The binder, a nanobody, covers a surface of ferrous iron transport protein A from an unclassified Spirochaetota bacterium. This surface combines exposed strand backbone, nonpolar side chains from neighbouring helices, and a loop flanked by basic residues. Nothing here has been made or assayed, so all structures and binding effects are predictions.

Target sequence: MEQCMNHLSNIDGLRLTDSSSGSVVRVERFSGGEKLRDKLLSMGLLPGKDIEVISVRKNGPVIVKINDTRIVIGHGMASKIVISPVQN

Starting nanobody sequence: EVQLVESGGGLVQAGDSLRLSCTASGRTSSIFLMAWFRQAPGKEREFVSVILPSYGITDYADSVRGRFSISADSAKNTVYLQMNSLKPEDTAVYYCAVALGYSEIGLVEEDDMDHWGQGTQVTVSS

Backbone model:
């Protein structure tokens, strides 16, 4: 068992920047400060919410879709959004 | 200081194709995304398609996905909307819009666009 790599990966969790285009992911938590958390919550990025990842690119912005609204999230902010995979 | 000019609209029959163009001028290096919106008579302006030219990222409203295609020619500062298999419900004034940048996060919504073109009419008869 590859304890070291798997353990570190599980502790840090997957980030929105690690997701795949066309996938659905669940928002788990935010690793940023209070202002960043408040901004994300106001946009509908709530812990426990499933969101559709429209596009993700290496070192580029991420586009997600929530309730038919497209949200463009800069790479830095997207890297602070912890997600888990959902179906498909 | 960014100016947008749409062209390519017209009257066509259901099933036809049209290509819209949106050419940007002025300080175009600050453009982060370009989008197409449309407004049918008596309805609110709605999102159609978006492109982030520097990243090659595109998206479409569900009502046009598979029929419309957005592309960019960076050398000409022009974005195209290829509209295939047109339906009467596609009848609208089509507007090109740009957002100059999002600091960290933003919506692809009418109120979040910085500059708008004057619009071009597309009419699809049955």
């Amino acid at each position: 068992m590859e304890q070291c790599m798997n353990h570190l990966s599980n502790i840090d969790g997957l980030r929105l920047t690690d997701s795949s285009s066309g996938s659905v992911v669940r928002v788990e938590r935010f690793s940023g400060g209070e202002k960043l958390r408040d901004k994300l919550l106001s946009m509908g990025l709530l812990p426990g919410k499933d969101i559709e990842v429209i596009s993700v690119r290496k070192n580029g912005p991420v586009i997600v879709k929530i309730n038919d609204t497209r949200i463009v999230i800069g790479h830095g902010m997207a890297s602070k959004i912890v997600i888990s995979p959902v179906q498909n | 200081e960014v100016q947008l000019v749409e062209s390519g609209g017209g009257l066509v029959q259901a099933g036809d194709s049209l290509r819209l163009s949106c050419t940007a001028s002025g300080r175009t290096s600050s453009i982060f995304l370009m989008a197409w919106f449309r407004q049918a008579p008596g309805k609110e302006r709605e999102f159609v398609s978006v492109i982030l030219p520097s990243y090659g990222i595109t998206d479409y409203a569900d009502s046009v996905r598979g029929r419309f295609s957005i592309s960019a020619d960076s050398a000409k500062n022009t974005v195209y909307l290829q509209m295939n298999s047109l339906k009467p419900e596609d009848t609208a004034v089509y507007y090109c819009a740009v957002a100059l940048g999002y600091s960290e996060i933003g919506l692809v919504e009418e109120d979040d666009m910085d500059h708008w073109g004057q619009g071009t009419q597309v009419t699809v008869s049955s």

Numbering is sequential along each chain rather than by an antibody scheme. At the outset, the binder's CDR3 forms backbone hydrogen bonds with target Arg70, Val72 and Gly74, while CDR2 lies against target Pro61 and Ile63. Each mutant is built on and compared with the working design, the best sequence up to that point. All swaps are in the binder.

## Mutant 1: I57F

The I57F swap gives a predicted loss of affinity. Ile57 in CDR2 rests against target Arg57, Pro61 and Ile63, whereas the mutant cannot be placed reliably on the target. The ring may be too bulky for this spot, and isoleucine stays.

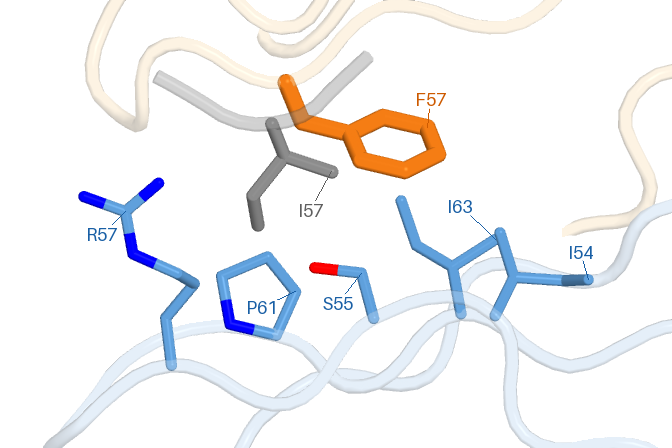
I57F near target Arg57, Pro61 and Ile63, with the old side chain gray, the new one orange and target residues blue. Only one of the repeated predictions is pictured each time, with dashes for its possible hydrogen bonds; only those that persist from model to model count as bonds in the text.

## Mutant 2: Y55R and I105V

With Y55R and I105V, the binder likely ranks far below the working design. Binder Tyr55 covers target Gly60 and Pro61, and binder Ile105 sits among target Lys39, Met43, Ile71, Ile73 and Met77. The mutant has no dependable modelled position, so blame cannot be divided. Neither swap is kept.

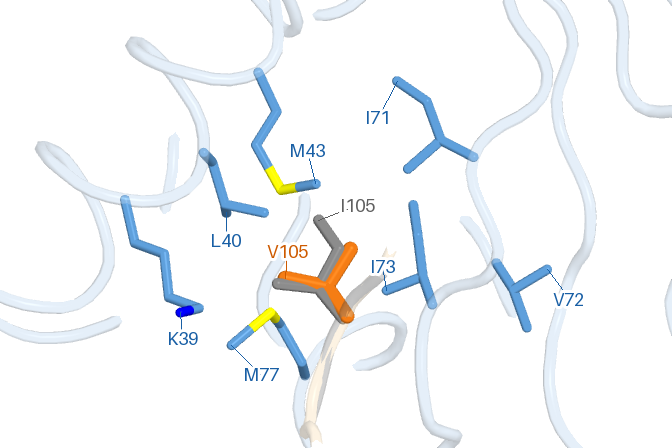
I105V beside target Lys39, Met43, Ile71, Ile73 and Met77.

## Mutant 3: I105D and G106W

With I105D and G106W, the binder's predicted hold is essentially unchanged. Asp105 gives up target Ile71, Ile73 and Met77 but forms a salt bridge with target Lys39. Trp106 keeps the backbone hydrogen bond to target Val72 and adds side-chain contact there. Gains and losses may cancel, and the pair is set aside.

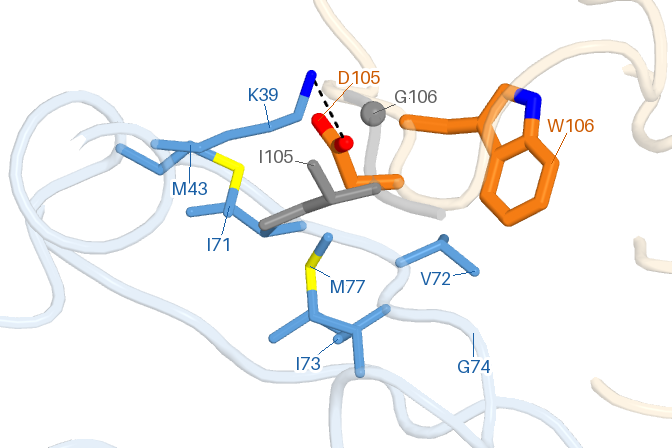
I105D and G106W with target Lys39, Met43 and Val72.

## Mutant 4: G106F

The G106F mutant is predicted to bind more tightly and becomes the working design. Like glycine, Phe106 engages target Val72 only through its backbone. Elsewhere, binder Leu52 reaches target Val72 and binder Leu107 reaches target Thr69, while binder Asp59 loses some contact with target Arg70. Replacing flexible glycine may help settle CDR3 along the strand.

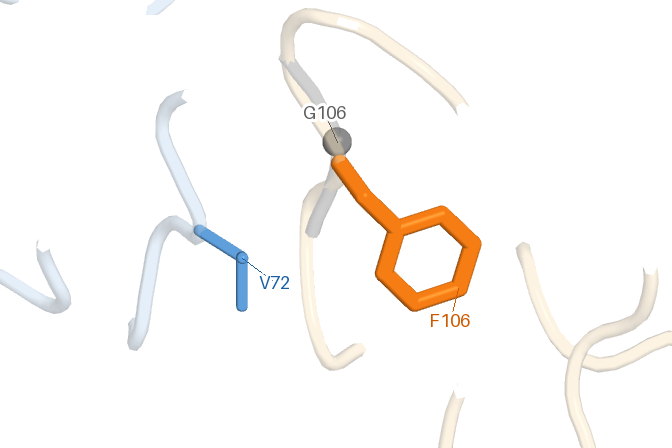
G106F next to target Val72.

## Mutant 5: F106V and E109S

The mutant carrying F106V and E109S is expected to bind about as well as the working design. Val106 preserves the backbone bond to target Val72, while Ser109 loses the glutamate's hydrogen bond and contact with target Thr69. Neither the ring nor that lost bond appears essential, though the swaps could mask each other. Both are dropped.

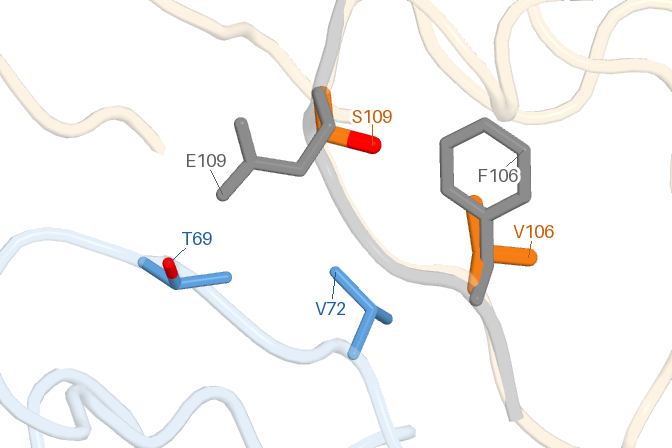
F106V and E109S with target Thr69 and Val72.

## Mutant 6: Y55N

Y55N brings a large predicted loss of affinity and is discarded. Asn55 still touches target Pro61 and hydrogen-bonds to its backbone, but no longer covers target Gly60. Binder Ile57 also slips off that proline, and binder Leu107 off target Thr69. A broad ring seems to suit this loop better than a small polar group.

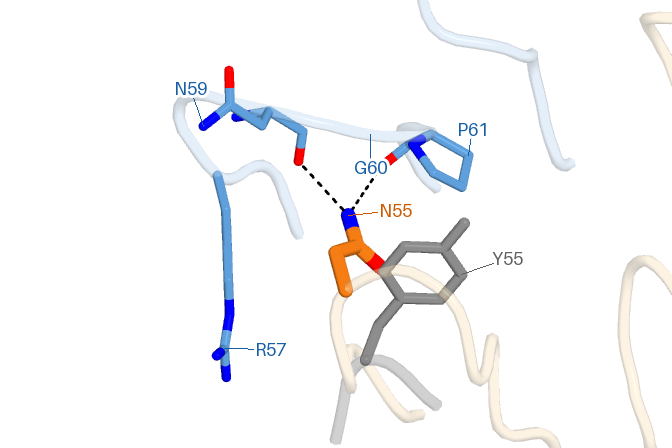
Y55N at the target loop containing Asn59, Gly60 and Pro61.

## Mutant 7: Y102F and S103P

With Y102F and S103P, the binder likely ranks above the working design, and both swaps are carried forward. Binder Tyr102 only grazes target Gly74 and His75, whereas Phe102 settles against target Pro61, Val72 and Gly74. Position 103 makes no lasting contact as either residue. Removing the hydroxyl may favor nonpolar packing and proline may stiffen CDR3, but their contributions are not separated.

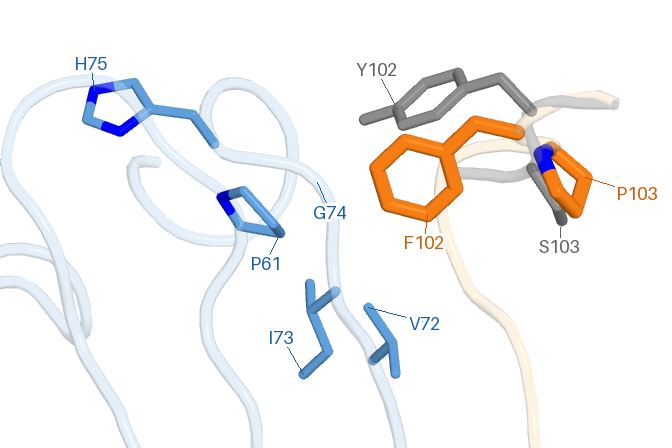
Y102F and S103P near target Pro61, Val72, Gly74 and His75.

## Mutant 8: I105V

With I105V, the modelled hold stays about the same, and isoleucine is retained. Val105 keeps target Met43 and Met77 but loses Lys39, Ile71 and Ile73, and binder Phe102 loses its packing too. The contacts do not explain this tolerance. It points to Y55R as the likelier problem in mutant 2, although the background differs.

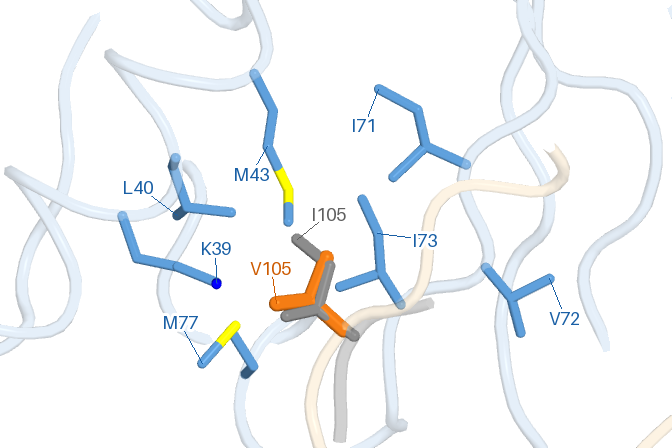
I105V among target Lys39, Met43, Ile71, Ile73 and Met77.

## Mutant 9: V108Y

The V108Y mutant is predicted to bind far less tightly and is not kept. Binder Val108 lies against target Arg70 and pairs with its backbone, while the mutant finds no convincing placement. Valine favors strand geometry, and a much larger side chain may disturb the pairing.

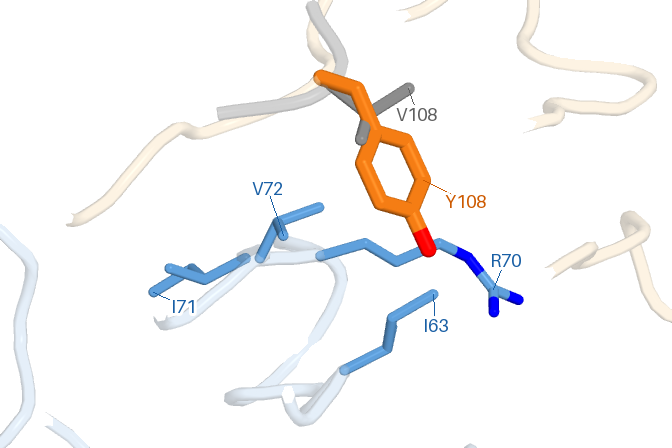
V108Y beside target Ile63, Arg70 and Val72.

## Mutant 10: F106I and M113F

Compared with the working design, the mutant with F106I and M113F is expected to bind more weakly. Ile106 keeps the backbone bond and adds contact with target Val72, while position 113 has no stable contact before or after. Binder Phe32 gains target Pro61 and Val72 as binder Phe102 loses them. Either swap could drive this rearrangement, and neither is adopted.

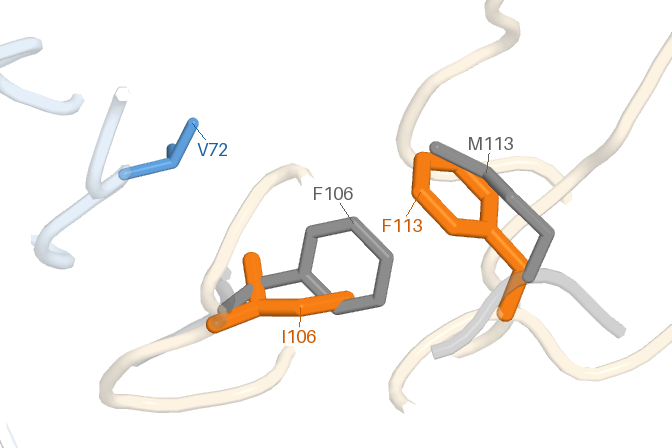
F106I and M113F, shown with target Val72.

## Mutant 11: F106L

F106L leaves predicted affinity roughly level, so phenylalanine stays. Leu106 maintains the backbone bond to target Val72, which suggests that an aromatic ring is optional. Binder Phe102 again loses its packing, and binder Phe32 picks up target Val72.

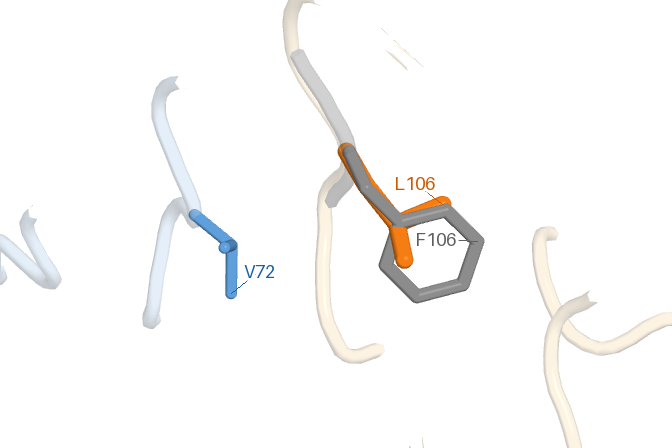
F106L alongside target Val72.

## Mutant 12: L52K

With L52K, the binder likely ranks well below the working design, which stands. Leu52 in CDR2 touches target Pro61, and the lysine mutant yields no trustworthy complex. Burying a charge near this nonpolar surface would probably be costly.

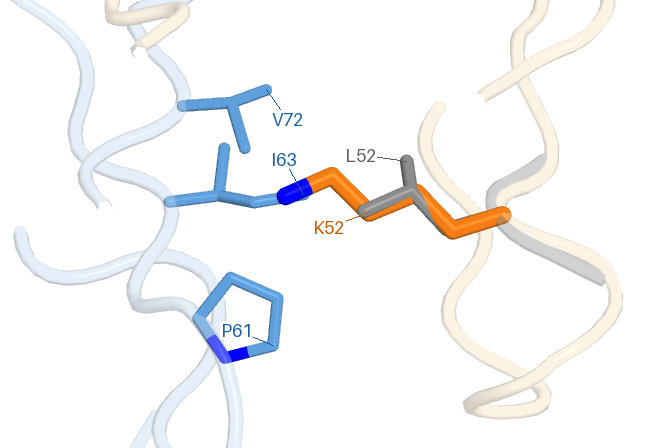
L52K laid onto the earlier design's pose, near target Pro61, Ile63 and Val72.

## Mutant 13: V108D

With V108D, the predicted hold loosens sharply, and valine remains. The contact and backbone bond with target Arg70 give way to an uncertain placement, even though aspartate could in principle pair with arginine. Together with V108Y, this suggests a need for a compact, nonpolar, strand-forming residue.

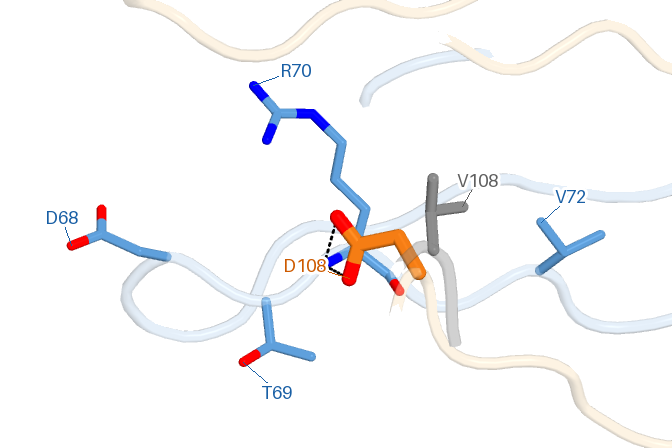
V108D near target Asp68, Thr69 and Arg70.

## Mutant 14: F106Y

The F106Y mutant is computed to bind less tightly than the working design and is left behind. Tyr106 makes the same backbone bond to target Val72 as phenylalanine. The added hydroxyl is the only chemical difference, and the contacts do not reveal why it matters.

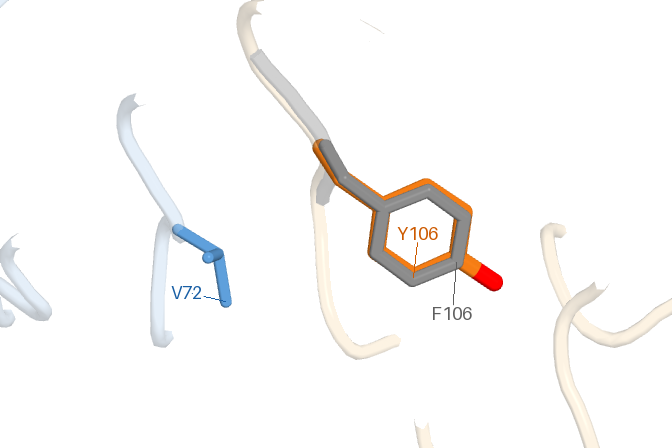
F106Y adjacent to target Val72.

## Mutant 15: I57V

The I57V mutant and the working design are expected to bind similarly, so isoleucine stays. Val57 retains target Arg57 and Ile63 but loses Pro61, while binder Asp59 regains packing against target Arg70. Set beside I57F, this suggests that the site accepts trimming more readily than added bulk.

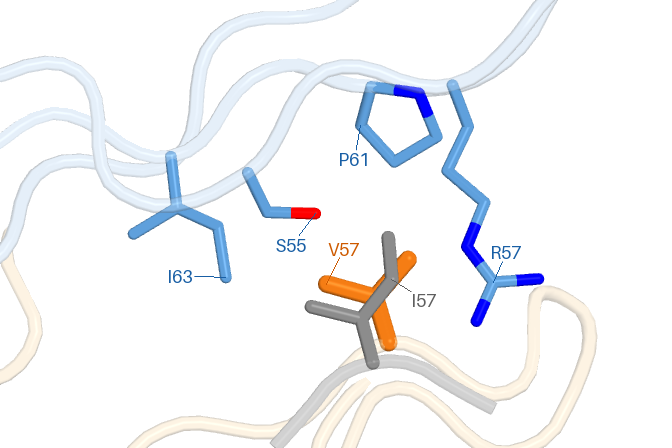
I57V with target Arg57, Pro61 and Ile63.

## Mutant 16: L107D

L107D causes a steep drop in predicted affinity and is rejected. Binder Leu107 spans target Met43, Thr69 and Ile71, but Asp107 reaches only the methionine. Aspartate is probably too short and polar to cover this largely nonpolar patch.

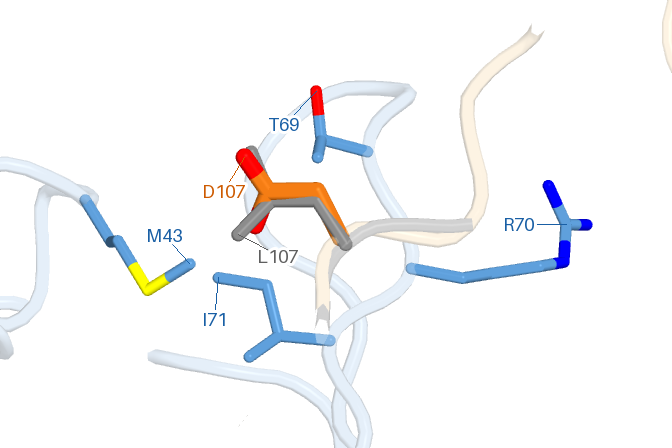
L107D facing target Met43, Thr69 and Ile71.

## Mutant 17: G56Y and E109R

With G56Y and E109R, the binder likely ranks higher, and this mutant becomes the working design. Binder Tyr56 keeps the glycine's backbone hydrogen bond to target Arg57, and Arg109 gives up the glutamate's interactions with target Thr69. Binder Asp59 recovers packing against target Arg70. Neither new side chain makes a persistent contact, so the gain is largely unexplained and cannot be assigned to either swap.

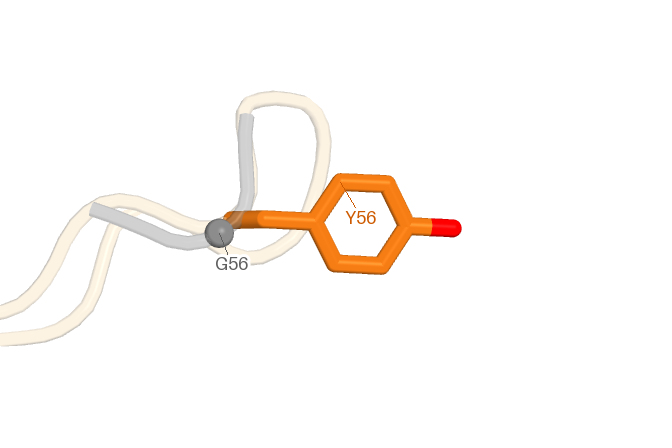
G56Y, with no target residue close enough to be drawn.

## Mutant 18: L107K

With L107K, the predicted hold tightens, and the swap is carried forward. Lys107 covers target Met43, Thr69 and Ile71 just as leucine does, and binder Leu52 gains contact with target Pro61. Unlike aspartate, lysine has a long hydrocarbon stem that can plausibly lie across the patch while its charge stays in water.

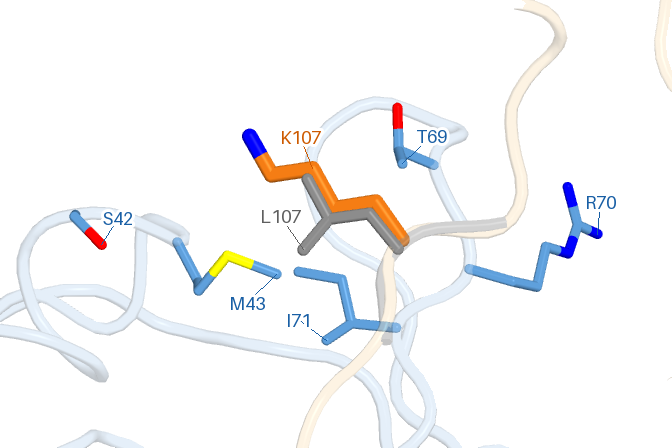
L107K over target Met43, Thr69 and Ile71.

## Mutant 19: I105F

The I105F mutant is predicted to bind less tightly and is not adopted. Phe105 touches target Lys39, Met43 and Met77 but loses Ile71 and Ile73. Binder Leu52 also leaves target Pro61, and binder Tyr55 loses a backbone hydrogen bond to target Arg57. Since valine loses those isoleucines without penalty, the likelier cause is a bulky ring shifting the binder.

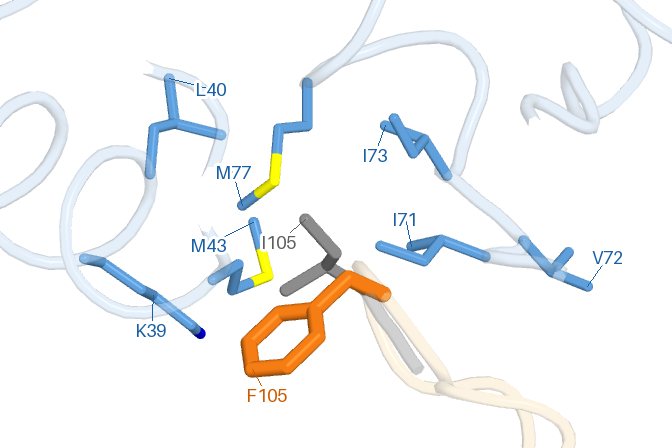
I105F amid target Lys39, Met43, Ile71, Ile73 and Met77.

## What the target favors

The best design is mutant 18, which carries G56Y, Y102F, S103P, G106F, L107K and E109R. It is predicted to bind far better than the starting nanobody, through a confidently modelled interface.

Final sequence: EVQLVESGGGLVQAGDSLRLSCTASGRTSSIFLMAWFRQAPGKEREFVSVILPSYYITDYADSVRGRFSISADSAKNTVYLQMNSLKPEDTAVYYCAVALGFPEIFKVREDDMDHWGQGTQVTVSS

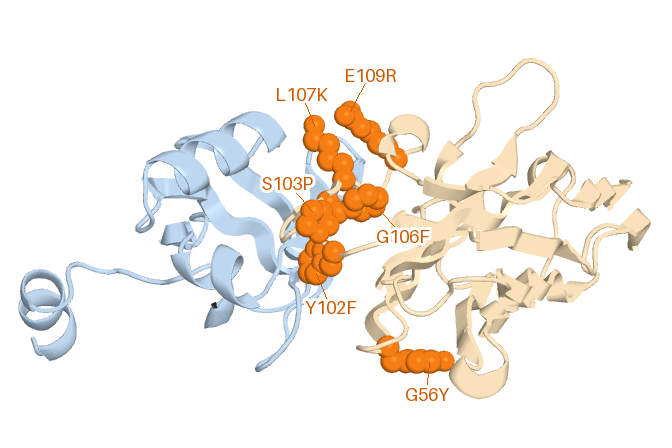
The final complex, with the target pale blue, the binder pale orange and side chains that differ from the start as orange spheres.

The predictions favor a CDR3 whose backbone at positions 104, 106 and 108 pairs with target Gly74, Val72 and Arg70. Along this stretch, binder position 105 suits isoleucine or valine facing target Met43 and Met77. Position 106 does well with phenylalanine or leucine, 107 with lysine lying across target Met43, Thr69 and Ile71, and 108 with valine. Phe102 with Pro103 is favored as a pair, as is Tyr56 with Arg109.

In CDR2, the predictions favor nonpolar cover around target Pro61 and Ile63, from leucine at 52, tyrosine at 55 and isoleucine or valine at 57. Binder Asp59 and Asp62 form salt bridges with target Arg70 and Lys65, although neither is varied here. The changes to avoid are phenylalanine at 57 or 105, tyrosine at 106 or 108, aspartate at 107 or 108, lysine at 52, and asparagine or probably arginine at 55.